User: The target is a pentatricopeptide repeat-containing protein from lamiids.

Target sequence: MLGFGTCPDKYTFPYVIKACCGLQSLRLGRLIHGSIRDLGFELDVFVASALIKLYAENGCIDEARRLFDKMPEKDSVMWNVMLNAYAQDGNLVDDVIGLYREMRMTETKPNSISYACILSVCGLE

Starting antibody Fv, numbered sequentially along each chain: VH: QVQLQESGAELMKPGASVKLSCKTSGYTFTDYFMEWLKQRPGHGLEWVGEILAQFGYTKYNEKFKGRATFTADTSSNMAYMQLSSLTTEDSAIYYCARGAEGGYGGMDYWGQGTSVTVSS VL: DIVMTQSPSSLSVSAGEKVTLSCKSSQSSPSEYYQTKSFAWYQQKPGQAPKLLIYGASNRYSGVPDRFTGSGSGTDFTLTISSVQAEDLAVYYCQNKYKHTITFGAGTKLELK

Predicted starting complex, target first:
């Protein structure tokens, strides 16, 4: 029951991070982030997306953005996680549009989820 | 093919408001930022701000915030800038320019400029 | 806000000479990805609107002669004209974007002779 010899890996960390919610979950999420970094998984697209979402949902937009900026590869899911992070704040319209501009410069095209995020904060007012 | 046609010269008195227009053709108007710029004689270029009509997004240079207002009519491919509470320091040539896709490719097409003269 | 400092303010050269125009930004982009992406050079001839020469610090816009070369990163950018021609008489402006705000340099006036 106690102790097993396996460490969490890139497939396990997203589920562990998802379990971390709220202010206490943020503290645990930061500890897990430290472990992810020490184990060399910080730049895995699935792990990073989960961490960005964790930070964004706990009001840590700057930390979410710093991790997003570190990623050498970004897929459409990661772009949309960051777009949604800015869109949920309500005061970050410039950053939503700025991220849209960045996305347009890449091979990753905005999709329906991307446009829904942008329109939620821009198009009606 | 891409063309930006600006409205004609304006003679204004201090305290008035002016509305400048920029008619576009040859591209999908709503897909590109429209940039507005000011150029006074003996001064360089100054960014007034931008509009992205697709999302109703505007951003203003702080120097003009509260006095400049951007609007667009997507049915006629027209962009507008209104500038209120005019002073003689607003006497300048005003340009509309298309921001390249993503906004980071510079301003690739420019209107011919509209002269605004504010005098007592 | 950033300040874009262009030097020299004016320059007088003979046709065929090489010239280098400098533009310095008071701040660099906080992201390594964007340190050059928002940087552009424009040419404005007398009585005309500006024309885009260089975008992304080093990319020539369509139709721009290859004698125009942009370079630089961070805070220091240059425009080089390898062999100045008569039609290059203009004012040259640099542009950068920082925190959603576009800023231009004051310009460098290029004169022949």

Advisor: All structures and binding changes here are computed predictions, not laboratory measurements.

User: Are heavy-chain F55Q and light-chain Y33W likely to strengthen binding?

Advisor: No, they probably weaken it greatly, so the starting design remains the reference. Heavy-chain F55, in CDR-H2, lies against target Y100, Y115, I118, L119 and C122, a hydrophobic patch that polar glutamine should suit poorly. Light-chain Y33 has no stable contact to lose. The candidate has no reliable pose, so its new contacts are unknown.

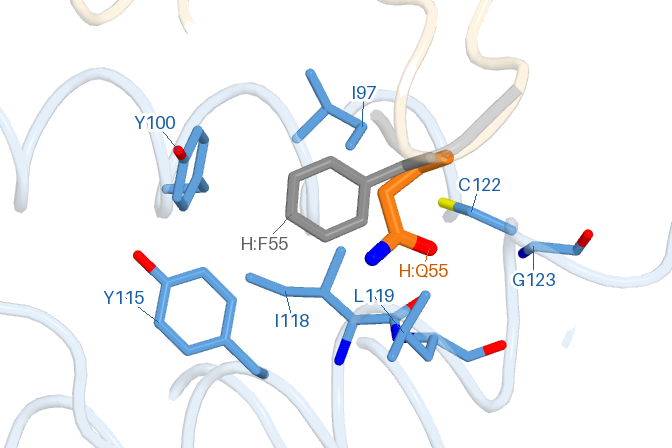
Heavy-chain F55Q overlaid on the reference pose near target Y100, Y115, I118, L119 and C122, with the old side chain gray, the new one orange and the target blue. Each close-up shows one of several predicted models, with close polar atoms joined by dashes; a bond that most other predictions lack is treated as absent in the text.

User: Would ordering heavy-chain F33Q and E101W with light-chain Y34D give me a better binder?

Advisor: No, a worse one is predicted, with no dependable pose. In the reference, heavy-chain F33 rests on target I97 and R101, and heavy-chain E101 forms a salt bridge with target R104, which tryptophan cannot do. Light-chain Y34 hydrogen-bonds to target E102, which could repel an aspartate.

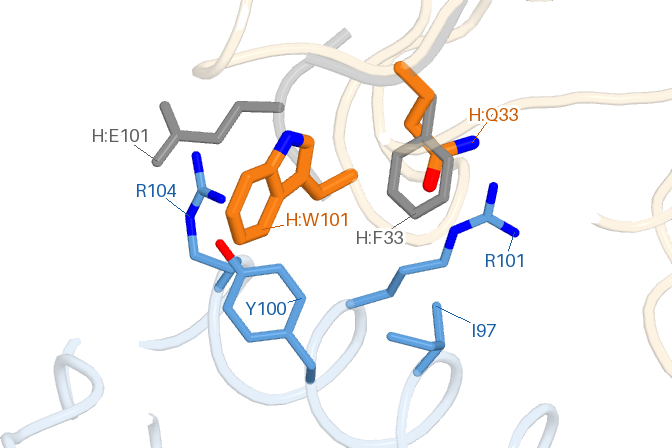
Heavy-chain E101W and F33Q overlaid on the reference pose near target I97, Y100, R101 and R104.

User: With heavy-chain Y57S and K59N and light-chain Y33P, does the antibody hold on as well as before?

Advisor: No, it is expected to hold on far less well. Heavy-chain Y57 covers target V93, D94 and I97 and hydrogen-bonds to D94, while heavy-chain K59 pairs with that aspartate's charge. The pose is uncertain, but shorter, neutral replacements plausibly give up both the packing and the salt bridge.

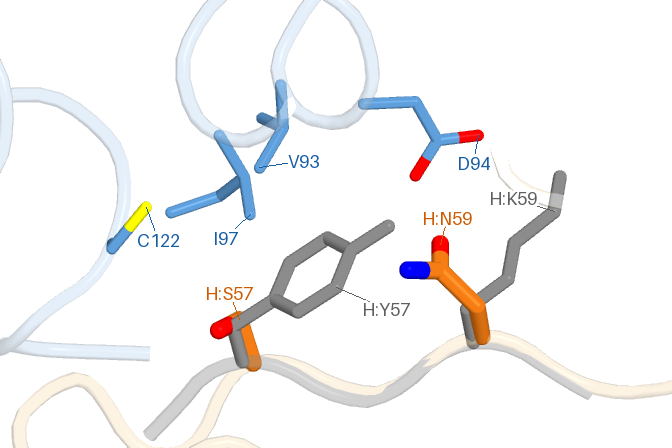
Heavy-chain Y57S and K59N overlaid on the reference pose near target V93, D94 and I97.

User: Are heavy-chain L52F, Y57I and G103D likely to improve binding?

Advisor: No, a large loss is likely, and no trustworthy pose emerges. Heavy-chain L52 sits against target Y100, and heavy-chain G103 grazes target R101, so bigger side chains might crowd either spot. Isoleucine at heavy-chain 57 also lacks the hydroxyl for bonding to target D94.

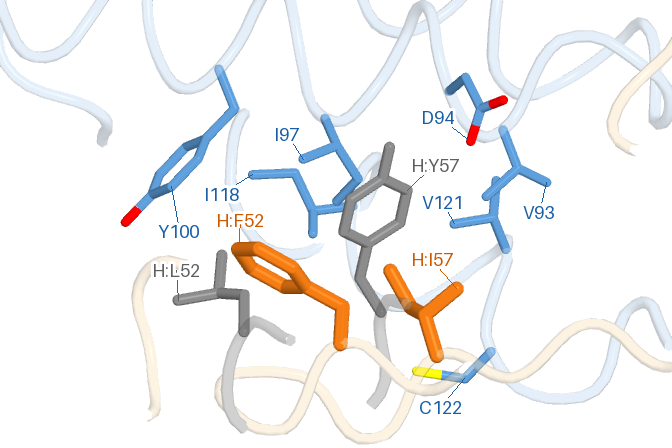
Heavy-chain Y57I and L52F near target V93, D94, I97 and Y100.

User: Would heavy-chain Y57G with light-chain Y33W be a better binder to order?

Advisor: No, it is predicted to be much worse. Glycine removes the whole side chain that meets target V93, D94 and I97. That seems the likelier cause, though without a reliable pose the CDR-L1 tryptophan cannot be cleared.

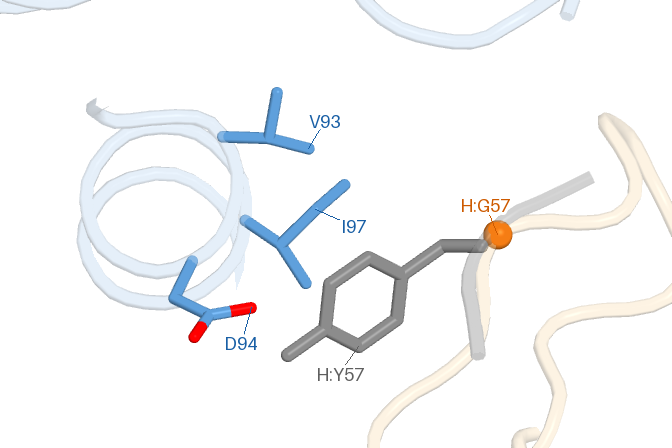
Heavy-chain Y57G overlaid on the reference pose near target V93, D94 and I97.

User: Does the heavy-chain F33Y and L52M candidate keep its hold?

Advisor: No, its predicted hold is far weaker, and its placement is unclear. Both mutations look conservative, but one adds a hydroxyl to the ring against target I97 and R101, and the other reshapes the contact with target Y100. This area may demand a close fit.

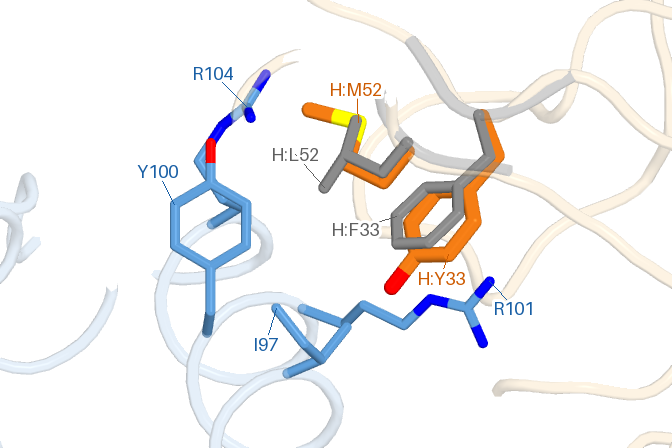
Heavy-chain F33Y and L52M overlaid on the reference pose near target I97, Y100 and R101.

User: Are heavy-chain A100M and G106S with light-chain K97P likely to strengthen binding?

Advisor: Yes, likely, and this candidate becomes the reference. Light-chain K97, in CDR-L3, puts a positive charge near target R101, and proline removes it. Relieved repulsion is a plausible reason, although the two CDR-H3 mutations could help indirectly despite making no lasting contact. Light-chain Y34 also gains contact with target M105, while heavy-chain Q54 loses its hydrogen bond to target Y100.

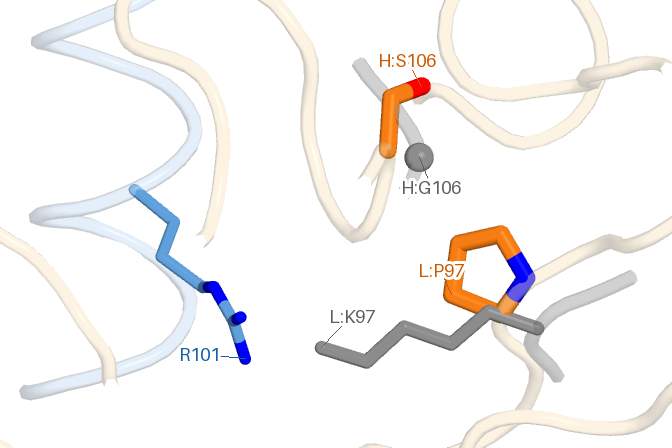
Light-chain K97P and heavy-chain G106S, with target R101.

User: Would ordering heavy-chain D31S, F33Y and E35R give me a better binder than that?

Advisor: No, a far worse one is expected, with no credible pose. Heavy-chain E35 forms a salt bridge with target R101, so arginine would turn attraction into repulsion. F33Y alters the ring against that same target residue, while heavy-chain D31 only brushes target R104.

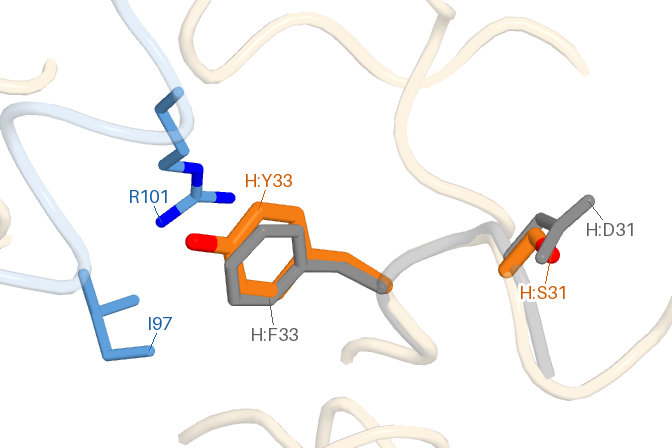
Heavy-chain F33Y and D31S overlaid on the reference pose near target I97 and R101.

User: Does the antibody hold on as well with heavy-chain F55L, G56R and Y57W?

Advisor: No, the modelled hold is weaker. Leucine keeps most of the hydrophobic patch but no longer reaches target C122. Tryptophan still covers target V93, D94 and I97, yet loses the hydrogen bond to D94. The arginine merely skims target G123, apparently offering little in return.

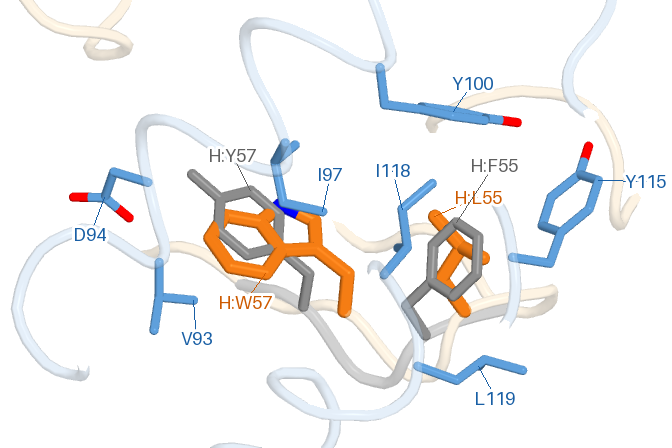
Heavy-chain F55L and Y57W near target V93, D94, I97, Y100, Y115, I118 and L119.

User: Are heavy-chain F33Y, G56D and Y57F likely to tighten binding?

Advisor: No, they probably weaken it sharply, and the pose is unresolved. Y57F removes the hydroxyl that bonds to target D94, and G56D adds charge where there is no stable contact. F33Y is shared with other poor candidates, so the lost hydroxyl cannot take sole blame.

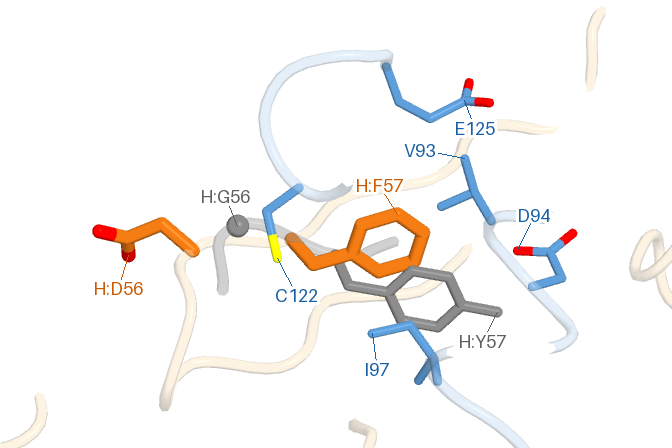
Heavy-chain Y57F and G56D near target V93, D94, I97, C122 and E125.

User: Would ordering heavy-chain Q54L with light-chain H100F give me a better binder?

Advisor: Yes, a better one is predicted, and it becomes the reference. Heavy-chain Q54 only grazes target Y100, Y115 and L119, whereas leucine settles against Y115. Light-chain F100 gives up histidine's hydrogen bonds to target D95 and the D94 backbone but still lies against both residues. Light-chain K37 also regains contact with target M105. Nonpolar packing may outweigh those bonds, though neither mutation is tested alone.

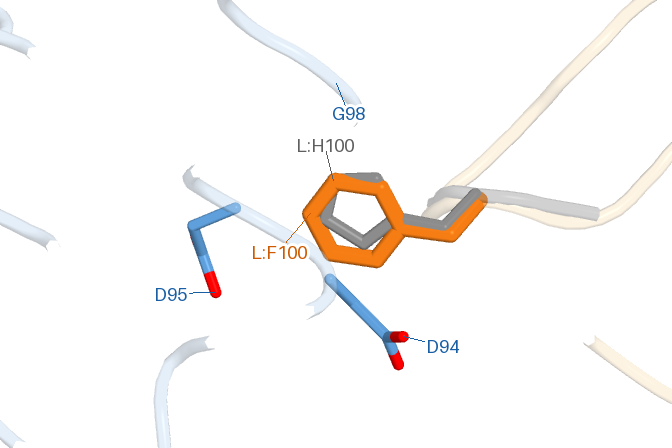
Light-chain H100F near target D94, D95 and G98.

User: With heavy-chain F33Q and F55L and light-chain Y34K, does it hold on as well?

Advisor: No, far less well in the prediction. Glutamine loses the ring's contacts with target I97 and R101, and leucine lets go of target I97, Y115 and C122. Lysine hardly reaches target E102 despite their opposite charges. The salt bridge from heavy-chain E35 to target R101 also disappears, suggesting the disruption spreads beyond the mutated rings.

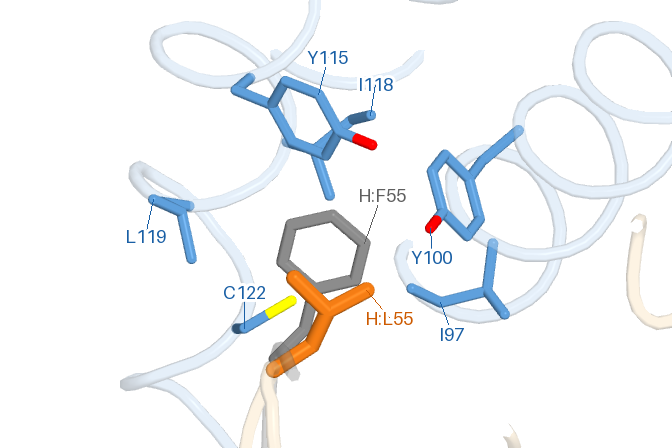
Heavy-chain F55L near target I97, Y100, Y115, I118, L119 and C122.

User: Are heavy-chain F55L and G103A with light-chain F100M likely to strengthen binding?

Advisor: No, they probably weaken it substantially. Leucine misses target I97 and C122, while alanine, like the glycine, only brushes target M105. Methionine leaves target D95 and reaches I97, G98 and R101, and heavy-chain E35 again loses its salt bridge. The new contacts apparently do not make up for these losses.

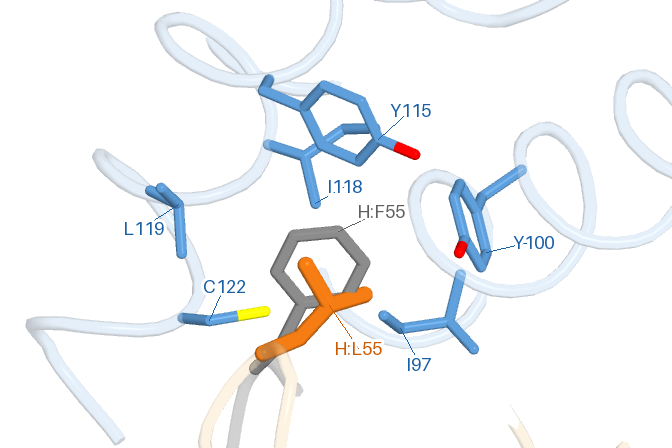
Heavy-chain F55L beside target I97, Y100, Y115, I118, L119 and C122.

User: Would heavy-chain L52I and G105T with light-chain Y33F be a better binder to order?

Advisor: Yes, it is expected to be better, and it becomes the reference. Light-chain F33 lies against target E102, M105 and T106, where tyrosine has no stable contact. Heavy-chain T105 presses on target R101, which glycine only grazes, and heavy-chain Y104 gains a backbone hydrogen bond to that arginine. Together these plausibly outweigh heavy-chain I52 losing touch with target Y100.

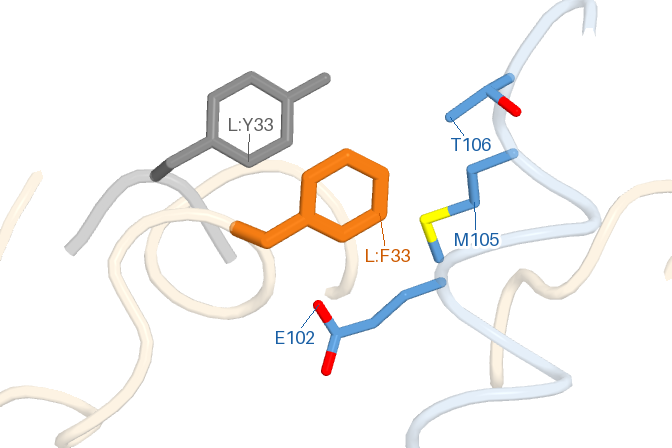
Light-chain Y33F near target E102, M105 and T106.

User: Does it hold on as well with heavy-chain L54Q and G103N and light-chain F100H?

Advisor: No, it is predicted to hold on less well. Glutamine gives up the packing on target Y115, and histidine regains its hydrogen bonds but loses packing on target D95 and G98. Asparagine lacks the glycine's backbone bond to target R101, and heavy-chain T105 and light-chain Y34 also leave that arginine. The result fits a preference for nonpolar packing, but G103N could explain it too.

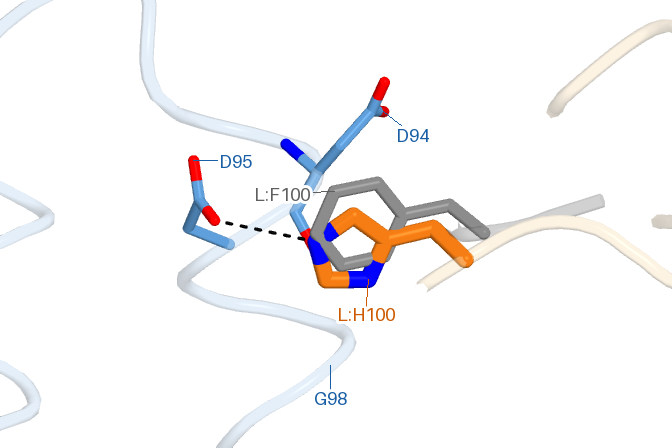
Light-chain F100H near target D94, D95 and G98.

User: Are heavy-chain F33M and T105G likely to strengthen binding?

Advisor: No, a large drop is likely. Methionine keeps target R101 but loses I97, glycine hardly reaches R101, and heavy-chain Y104 loses its backbone bond to it. Heavy-chain Y57 gains packing on target D94, but the looser fit around R101 seems to matter more.

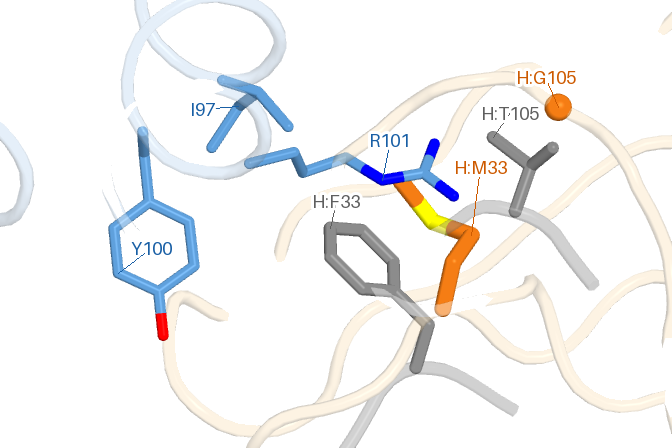
Heavy-chain F33M and T105G near target I97, Y100 and R101.

User: Which design is best overall?

Advisor: The current reference, which is predicted to bind far better than the start, with a confidently modelled interface. It carries heavy-chain L52I, Q54L, A100M, G105T and G106S, and light-chain Y33F, K97P and H100F.

Its sequence: VH: QVQLQESGAELMKPGASVKLSCKTSGYTFTDYFMEWLKQRPGHGLEWVGEIIALFGYTKYNEKFKGRATFTADTSSNMAYMQLSSLTTEDSAIYYCARGMEGGYTSMDYWGQGTSVTVSS VL: DIVMTQSPSSLSVSAGEKVTLSCKSSQSSPSEFYQTKSFAWYQQKPGQAPKLLIYGASNRYSGVPDRFTGSGSGTDFTLTISSVQAEDLAVYYCQNPYKFTITFGAGTKLELK

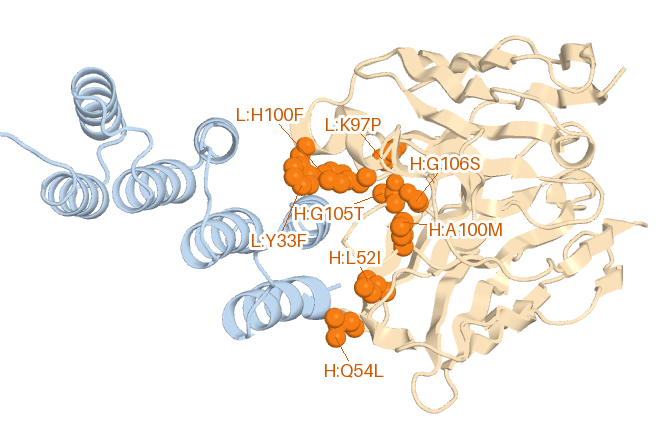
The final complex, with the target pale blue, the antibody pale orange and side chains that differ from the start as orange spheres.

User: What does this target want from a binder?

Advisor: The predictions favor enclosing target R101 with acidic heavy-chain E35 and E50, packing from heavy-chain F33 and T105 and light-chain Y34, and backbone hydrogen bonds from heavy-chain G103 and Y104. Heavy-chain K59 and E101 supply opposite charges for target D94 and R104.

They also favor heavy-chain F55 and L54 on the hydrophobic patch around target Y115, and heavy-chain Y57 for both its ring and its hydrogen bond to target D94. Light-chain phenylalanines suit position 33, against target E102, M105 and T106, and position 100, against target D94, D95 and G98.

Avoid positive charge near target R101, and avoid replacing heavy-chain F33, F55, Y57 or G103, since even conservative swaps appear only in candidates predicted to bind worse. Every candidate combines mutations, so these single-position preferences remain inferences.